Target: hemin ABC transporter ATP-binding protein

Target sequence: MTVDPAGDTTGGTPGGTPGEPVLTAAGLSVHTPAARLLDDITLTVRAGELLAIVGPNGAGKSTLLAALAGDRPAPRTRTTGEVSLFGRPVGSYRPGALARLRAVLPQSGTPRFPFTVEDVVRLGRAPWPPDRDRDDAAVGTALAIADVAHLTARRCTDLSGGEQARVSLARVLAQDTPVLLLDEPTAALDLRHTENVLMTARRMADAGRAVVVVVHDLNLAATHATTVAVLAGGRLRALGSPAEALTSTILTETYDHPVTVIDHPLRPVRLVLPAGLPAGQPLPPQSPGA

Starting minibinder sequence: MKEFFEDSESYLEEAEEFLDAIEEILDNGEKISSYEIDEYYYFLKLLYKRLKSNSGKSPKTKKALERLEKLIERFKERDDERF

Here is the predicted structure of the unmutated complex.
Amino acid sequence: MTVDPAGDTTGGTPGGTPGEPVLTAAGLSVHTPAARLLDDITLTVRAGELLAIVGPNGAGKSTLLAALAGDRPAPRTRTTGEVSLFGRPVGSYRPGALARLRAVLPQSGTPRFPFTVEDVVRLGRAPWPPDRDRDDAAVGTALAIADVAHLTARRCTDLSGGEQARVSLARVLAQDTPVLLLDEPTAALDLRHTENVLMTARRMADAGRAVVVVVHDLNLAATHATTVAVLAGGRLRALGSPAEALTSTILTETYDHPVTVIDHPLRPVRLVLPAGLPAGQPLPPQSPGA
Amino acid sequence: MKEFFEDSESYLEEAEEFLDAIEEILDNGEKISSYEIDEYYYFLKLLYKRLKSNSGKSPKTKKALERLEKLIERFKERDDERF
């Protein structure tokens, strides 16, 4: 009997052992007749990791996340290489089994819903056999994490865009899977909720999940991620710790714009600043312990 | 009681708007990802359950249920093509 990391006791699904590879892309390419959308992407996401995918618009970030999720590419596209989830090709899973292993928050919104917040968040439990106690616990935890517990009786059509985004995140969290794939989960959020979402994603990773997040803000990646993938032109330009991947040289080349990376004067994190320093000023040395 | 009464009428209006949006997506032939198909399918089934449990003898509710059943079948057909 194997232990299901999402609480399913039926077996057959490997657990989220810290440091274990759970999601891999090996030589992944995706192309159309006109363009190569992804070119030879190889990466591994392990239990315990928060991988931030960053890069300019059009770099292939959502394409990569969709491929990692096991989604089919658009018509007239071809995929080569392989994506594996818990050691099996991601395409080999039946839809219900896949939904119990990974949850996806897509970039584009869904149509406005005629349901209450509680109804929507509880739909995250759909992949699981009904279990009142587990479902109530998962829903309650998801509502709290997304800071929408006070909205449970509200209709989703009555919510602000930021509240709707947090409800969508709560539904994904209620799915309670060992792998989370979040496409720009903070795009509609203010500073406080953005920080809360990313701190929560990091805590879930630290607790043994594998979490992938697409973010546009390099400072969020620098602050919260365990691992950063810098994507440009469909290719990985860098992959490693925030300190290894988010350097002035790498980011200046990737964004085709001067970018300066410095040590935060009061915290053990890096700051990413567009535009260079005034002429004649040297860059601060990088902290050895950063 | 009050929620039941209000949901009968305003819920039908919101449900029709939701179904209009879903039909537009399907009619335009745009690619829908595998996880979006699952999401829409579960929402349609939740809506079906709600309309069925609140179903009176209203012609509006019966018509909405028939429309919804057709949409669920359209999603099943697209879902069969995913794999």
């Amino acid at each position: 009997m194997t232990v299901d990391p999402a609480g399913d006791t039926t077996g057959g699904t490997p657990g989220g052992t810290p440091g274990e590879p759970v999601l891999t892309a090996a030589g992944l390419s995706v192309h159309t007749p006109a363009a190569r959308l992804l070119d030879d992407i190889t990466l591994t996401v392990r239990a315990g990791e928060l991988l931030a995918i960053v890069g300019p618009n059009g770099a292939g970030k959502s394409t990569l996340l969709a491929a990692l999720a096991g989604d089919r590419p658009a018509p007239r596209t071809r995929t080569t290489g392989e994506v594996s989830l818990f050691g099996r090709p991601v395409g080999s899973y039946r839809p219900g089994a896949l939904a119990r292993l990974r949850a996806v928050l897509p970039q584009s919104g869904t149509p406005r819903f005629p349901f209450t917040v509680e109804d929507v968040v509880r739909l995250g439990r759909a992949p699981w056999p009904p279990d009142r106690d587990r479902d109530d616990a998962a829903v309650g935890t998801a509502l709290a994490i997304a800071d929408v517990a006070h909205l449970t009786a509200r209709r989703c059509t009555d919510l602000s865009g930021g509240e709707q985004a947090r409800v969508s995140l709560a539904r994904v969290l209620a799915q309670d899977t060992p792998v989370l794939l979040l496409d720009e989960p903070t795009a509609a959020l203010d500073l406080r909720h953005t920080e809360n979402v990313l701190m929560t994603a990091r805590r879930m990773a630290d607790a043994g999940r594998a979490v992938v997040v697409v973010v546009h803000d390099l400072n969020l990646a620098a602050t919260h991620a365990t691992t950063v993938a810098v994507l440009a032109g469909g290719r990985l330009r860098a992959l490693g710790s925030p300190a290894e991947a988010l350097t002035s040289t790498i980011l200046t080349e990737t964004y085709d714009h001067p970018v300066t990376v410095i040590d935060h004067p009061l915290r053990p994190v890096r700051l990413v600043l567009p535009a260079g320093l005034p002429a004649g000023q040297p860059l601060p040395p990088q902290s050895p312990g950063a | 009681m009050k929620e039941f009464f209000e949901d009968s009428e305003s819920y039908l209006e919101e449900a029709e708007e939701f179904l209009d949006a879903i039909e537009e997506i399907l009619d335009n032939g745009e690619k829908i990802s595998s996880y979006e198909i699952d999401e829409y399918y579960y929402f349609l089934k939740l809506l079906y359950k709600r309309l069925k449990s609140n179903s009176g003898k209203s012609p509006k509710t019966k018509k909405a249920l028939e429309r919804l059943e057709k949409l669920i079948e359209r999603f099943k057909e697209r879902d069969d093509e995913r794999f």

None of these binders has been made or assayed, so all structures and binding effects are predictions.

## Mutant 1: S10Q+R50K

In the starting binder, S10 on helix 1 grazes target R155, and R50 on helix 2 forms a salt bridge with target D119. The mutant's predicted engagement with the target intensifies, and it becomes the baseline. Q10 stays marginal, while K50 keeps the bridge and also rests against target F115, which may account for the gain.

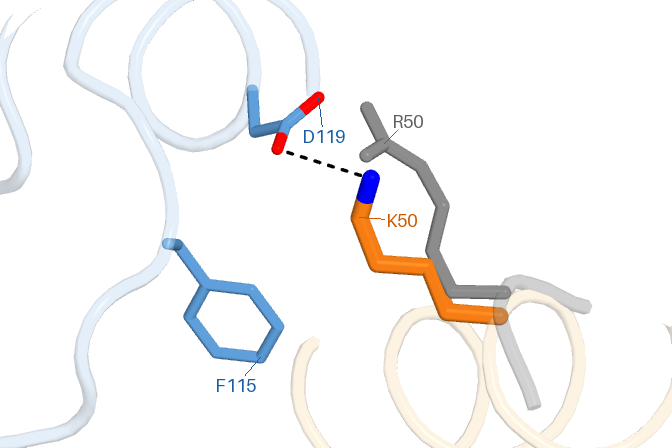
R50K beside target F115 and D119, with the old side chain gray, the new one orange and target residues blue. The close-ups each come from a single predicted structure, whose polar contacts are dashed; the text goes by what most predictions agree on, which may be fewer bonds.

## Mutant 2: M1S+Y35H+E39L

Binder M1 has no stable contact. On helix 2, Y35 lies against target A69, D71, V104 and P106, and E39 pairs with target R171. In predicted binding, this mutant improves on the baseline, and all three swaps carry forward. H35 hydrogen-bonds to target D71, and L39 trades the salt bridge for packing against target T110 and R171. Either change could be responsible.

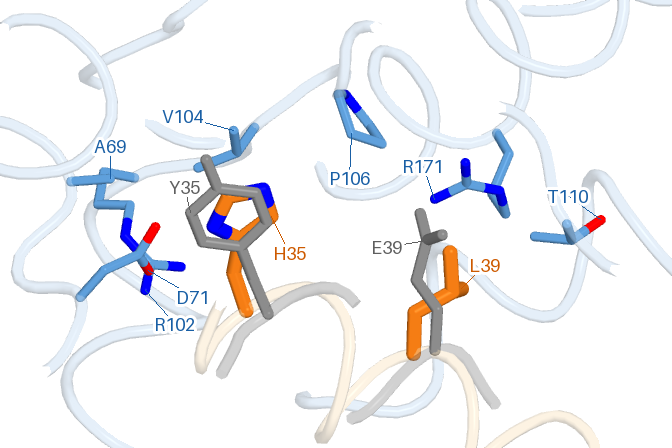
Y35H+E39L with target D71, V104, T110 and R171.

## Mutant 3: F4N+S34K+E81V

Binder F4 touches target P114 and R155, and loop residue E81 touches target P95. S34, on helix 2, meets target D71 and hydrogen-bonds to the R72 backbone. The swaps are predicted to be highly detrimental to binding and are dropped. N4 and V81 disengage, and K34 only leans on target R72. Lost aromatic packing and the missing serine hydrogen bond are both plausible causes.

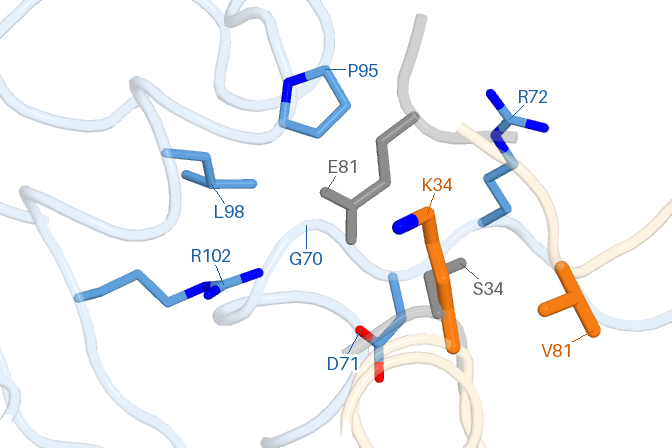
S34K+E81V with target D71, R72 and P95.

## Mutant 4: E14D+A15S+I25M

Along binder helix 1, E14 touches target F113 and P114, A15 touches F113, and I25 touches P111. The prediction for this set: unfavorable, so the baseline stands. D14 gains a salt bridge to target R155, but S15 only brushes target P114 and M25 has no stable partner. Reduced nonpolar contact with this target loop may outweigh the new bridge.

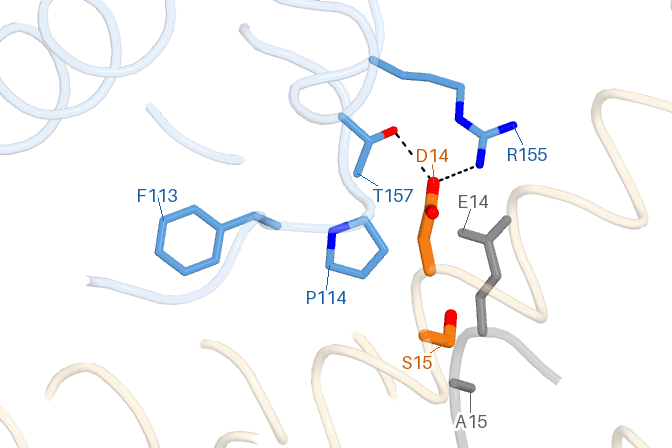
E14D+A15S with target F113, P114 and R155.

## Mutant 5: E36K+Y42E+F43A

On binder helix 2, E36 touches target P106 and hydrogen-bonds to S108. Y42 meets target A126, and F43 covers target T110, F115, V120 and L123. The computed binding outcome is a gain, making this the baseline. K36 and E42 retain target P106 and A126 respectively, and A43 sits against target F113 and F115. The binder shifts, with its E14 now bonding to target R155 and T157. Less bulk at 43 may permit the move, though no mutant isolates that swap.

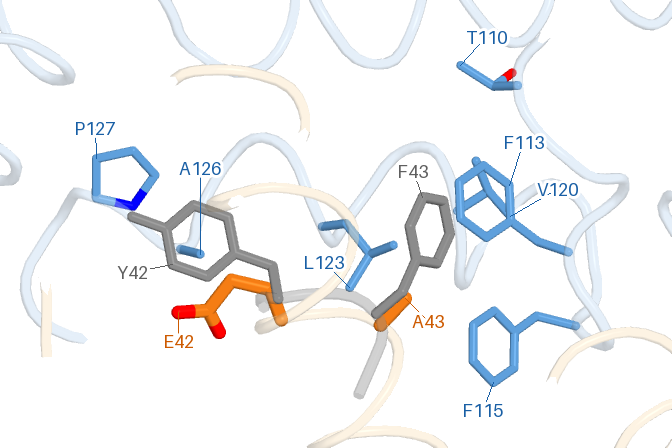
Y42E+F43A with target F113, F115, L123 and A126.

## Mutant 6: F18V+L46I

Binder F18, on helix 1, spans target P111, F113 and P114, while L46, on helix 2, touches target F115 and L123. Predicted engagement fades sharply, and the mutant is set aside. I46 keeps its partners, but V18 reaches only F113, and binder E14 loses target T157. Valine is probably too short to replace the ring.

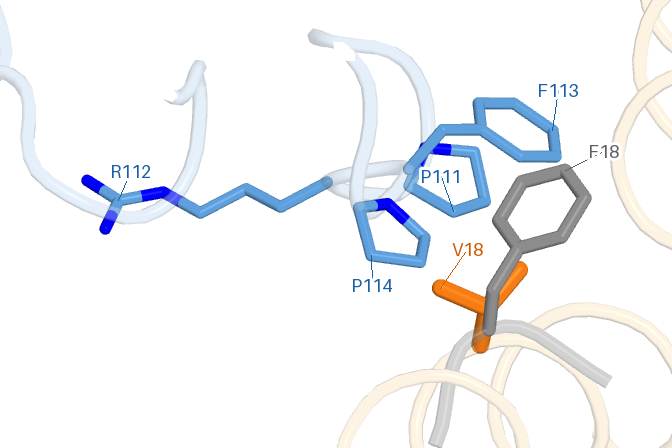
F18V with target P111, F113 and P114.

## Mutant 7: F18I+E81M

Binder F18 covers the target's P111–P114 loop, and E81 skims target R72 and P95. In modelled binding, this is a step backward from the baseline. I18 touches target P111, R112 and F113 but misses P114, and M81 makes no lasting contact. A branched side chain may fit this loop less well than a flat ring.

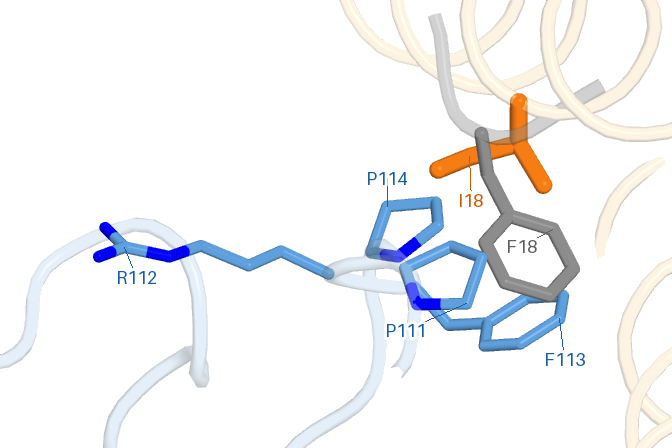
F18I with target P111, R112, F113 and P114.

## Mutant 8: Y11R+E14R+L39V

Binder Y11 rests on target R155, E14 bonds to target R155 and T157, and L39 touches target F113 and R171. The swaps are expected to harm binding and are not kept. R14 finds a salt bridge with target D158 but puts positive charge beside R155. R11 disengages, and V39 loses target F113. Both repulsion and lost packing could contribute.

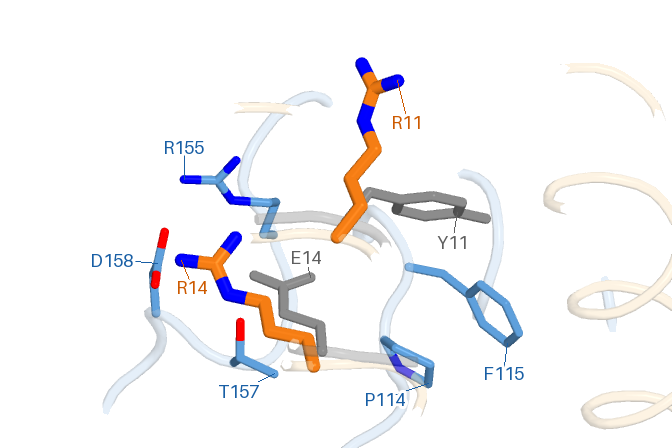
Y11R+E14R with target R155, T157 and D158.

## Mutant 9: E42V+L47M+K50S

On binder helix 2, E42 meets target A126, L47 meets target P114 and F115, and K50 touches F115 while pairing with target D119. The predicted effect: strongly unfavorable, leaving the baseline in place. V42 and M47 keep the same partners, whereas S50 has none. The lost salt bridge is therefore the leading suspect.

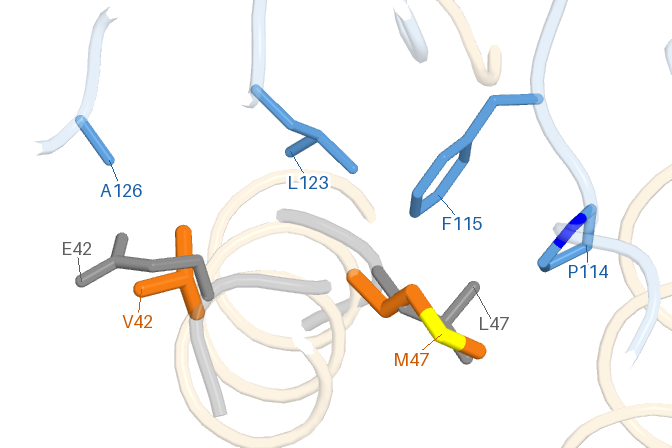
E42V+L47M with target P114, F115 and A126.

## Mutant 10: Y11M+F18L+E81D

Binder Y11 touches target R155, F18 lies over the target's P111–P114 loop, and E81 grazes target R72 and P95. Against the baseline, the computed outcome is a loss. The new residues keep those partners, so their contacts do not explain it. Subtle reseating may matter, since binder E14 and L47 lose target P114, and I25 loses target P111.

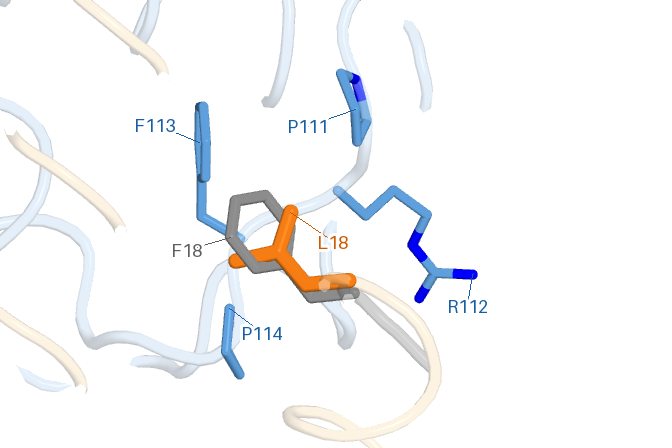
F18L with target P111, F113 and P114.

## Mutant 11: Y11F+K36E+R82E

Binder Y11 touches target R155, K36 touches target P106, and loop residue R82 rests on target P95 near the like-charged R72. Predicted engagement stays about steady, and the baseline is retained. E82 forms a salt bridge with target R72, E36 keeps P106, and F11 makes only glancing contact. Packing lost at binder K31 and H35 may offset the better charge match.

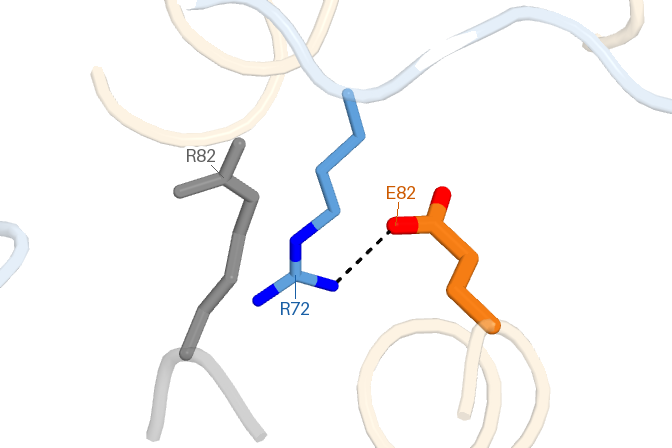
R82E with target R72, the old binder overlaid on the new pose.

## Mutant 12: I22W+S33R+H35W

Binder I22 grazes target P111, and loop residue S33 grazes target D71. H35 hydrogen-bonds to D71 and touches target V104 and P106. In predicted binding, this is a large step backward. W22 has no stable contact, R33 pairs with target D71, and W35 keeps the packing without the hydrogen bond. Binder S34 also switches its hydrogen bond from target R72 to D71, so the larger residues may disrupt this polar network.

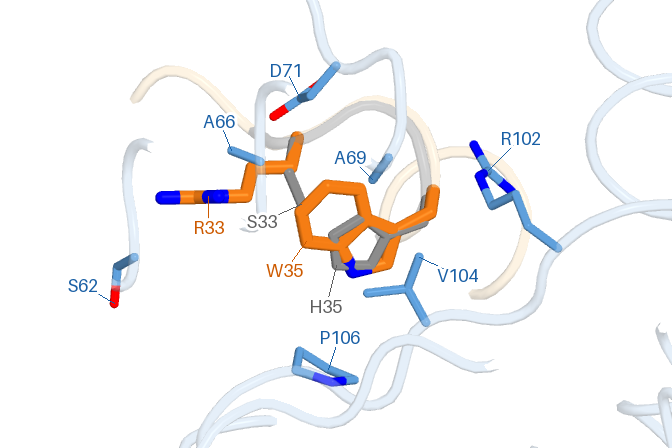
S33R+H35W with target D71, V104 and P106.

## Mutant 13: A43E+L46Y

Binder A43 faces target F113 and F115, and L46 faces target F115 and L123. The pair is predicted to be severely detrimental to binding and is discarded. The mutant cannot be placed reliably on the target, so its contacts are unknown. Burying a charge or crowding this hydrophobic patch with tyrosine could each be costly.

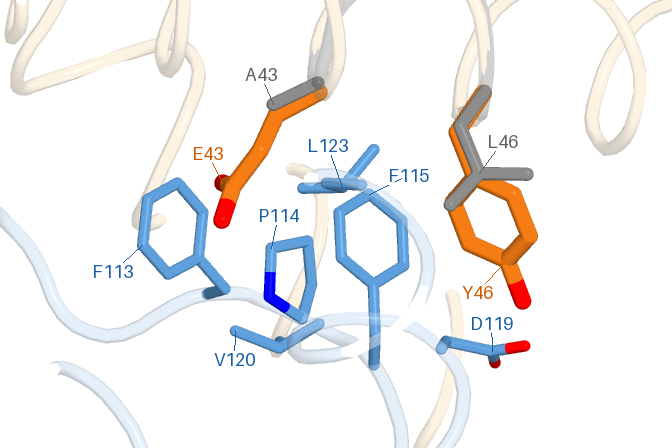
A43E+L46Y overlaid on the earlier design's pose, with target F113, F115 and L123.

## Mutant 14: F18I+I25L+L47F

Binder F18 spans target P111, F113 and P114, I25 touches P111, and L47 touches target P114 and F115. The computed verdict: strongly unfavorable. I18 keeps the ring's partners and F47 adds target F113, but L25 disengages and binder E14 loses target T157. Every mutant replacing F18 fares worse, suggesting that its shape matters, although it is never swapped alone.

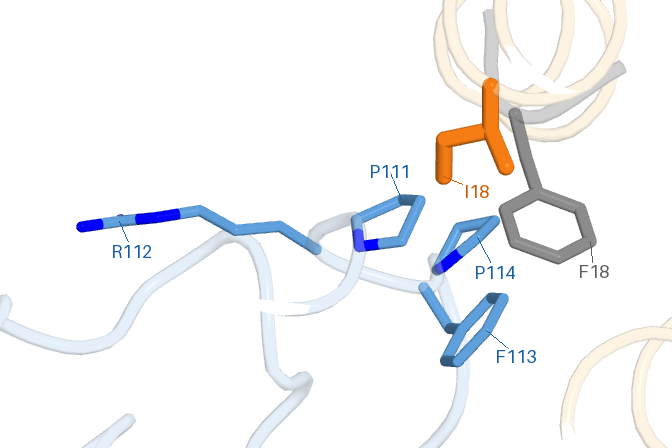
F18I against target P111, F113 and P114.

## Mutant 15: Y11F+A21N+A43P

Binder Y11 touches target R155, A21 touches target P111, and A43 touches target F113 and F115. The predicted binding outcome is a loss against the baseline. F11 makes only light contact, N21 keeps P111, and P43 adds target L123. Proline may strain helix 2, and polar asparagine may suit the target's P111 ring poorly.

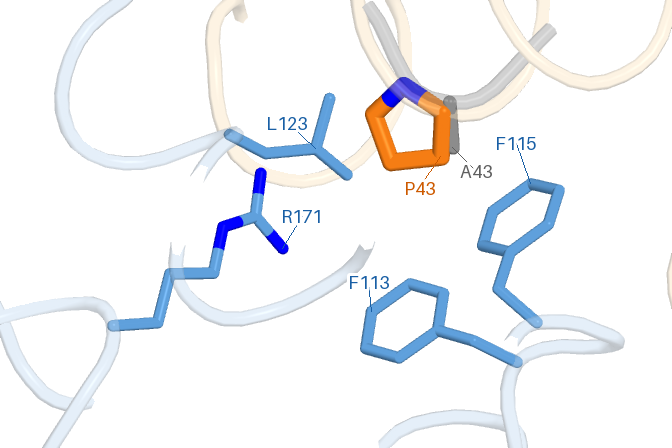
A43P with target F113, F115 and L123.

## Mutant 16: E14D+D79W

Binder E14 bonds to target R155 and T157, and loop residue D79 pairs with target R72. Predicted engagement strengthens, and this becomes the baseline. D14 keeps both bonds, while W79 has no stable contact. Binder Q10 now packs against target R155, and Y40 against target F113. The shorter acid may seat the binder better, but E14D also appears in the unfavorable mutant 4, so any benefit seems to depend on context.

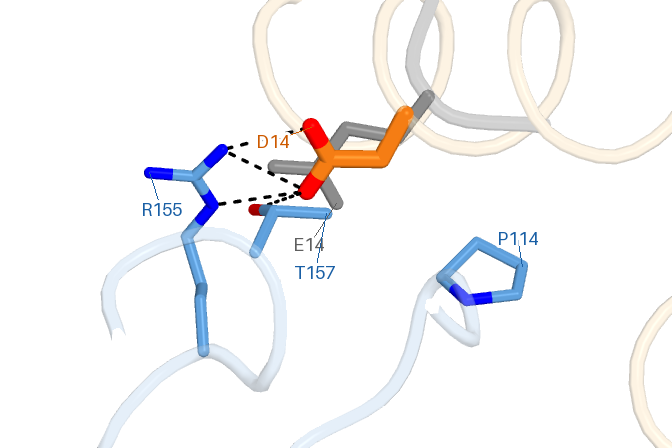
E14D with target P114, R155 and T157.

## Mutant 17: S34T+D38Y

On binder helix 2, S34 touches target D71 and hydrogen-bonds to the R72 backbone, while D38 has no stable partner. In modelled binding, this falls short of the baseline. T34 makes a backbone hydrogen bond with target D71 instead, Y38 reaches target P127, and binder Y40 loses target F113. As in mutant 3, losing the R72 bond may contribute.

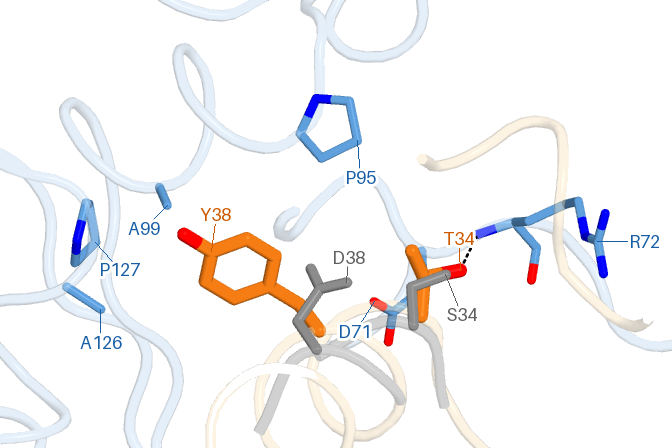
S34T+D38Y with target D71, R72 and P127.

## What the target wants

Mutant 16 is the best design, with far better predicted binding than the start. It carries M1S+S10Q+E14D+Y35H+E36K+E39L+Y42E+F43A+R50K+D79W.

Final sequence: SKEFFEDSEQYLEDAEEFLDAIEEILDNGEKISSHKIDLYYEALKLLYKKLKSNSGKSPKTKKALERLEKLIERFKERWDERF

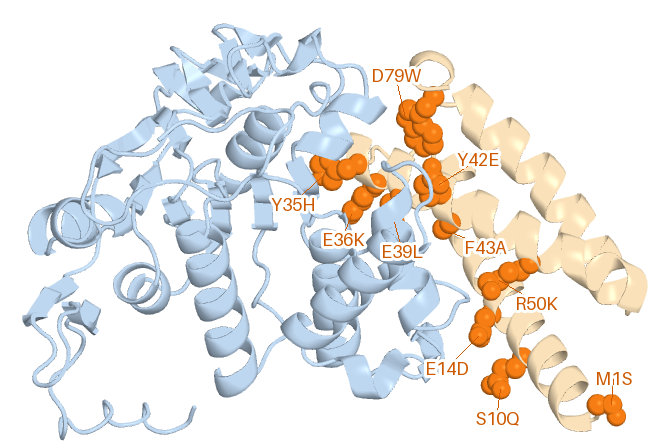
The final complex, with the target pale blue, the binder pale orange and side chains that differ from the start as orange spheres.

The predictions favor a largely nonpolar binder face over target P111, F113, P114, F115 and L123. It combines aromatic F18 and Y40, small A21 and A43, and leucines at 39, 46 and 47. Around it, they favor polar anchors: an acid at binder 14 for target R155 and T157, lysine at 50 for target D119, serine at 34 for the target R72 backbone, and histidine at 35 for target D71.

Because the swaps come in groups, individual preferences are inferences. The predictions argue against aliphatic replacements for binder F18, positive charge at 14, a short neutral residue at 50, extra bulk at 33–35, charge or proline at 43, and tyrosine at 46.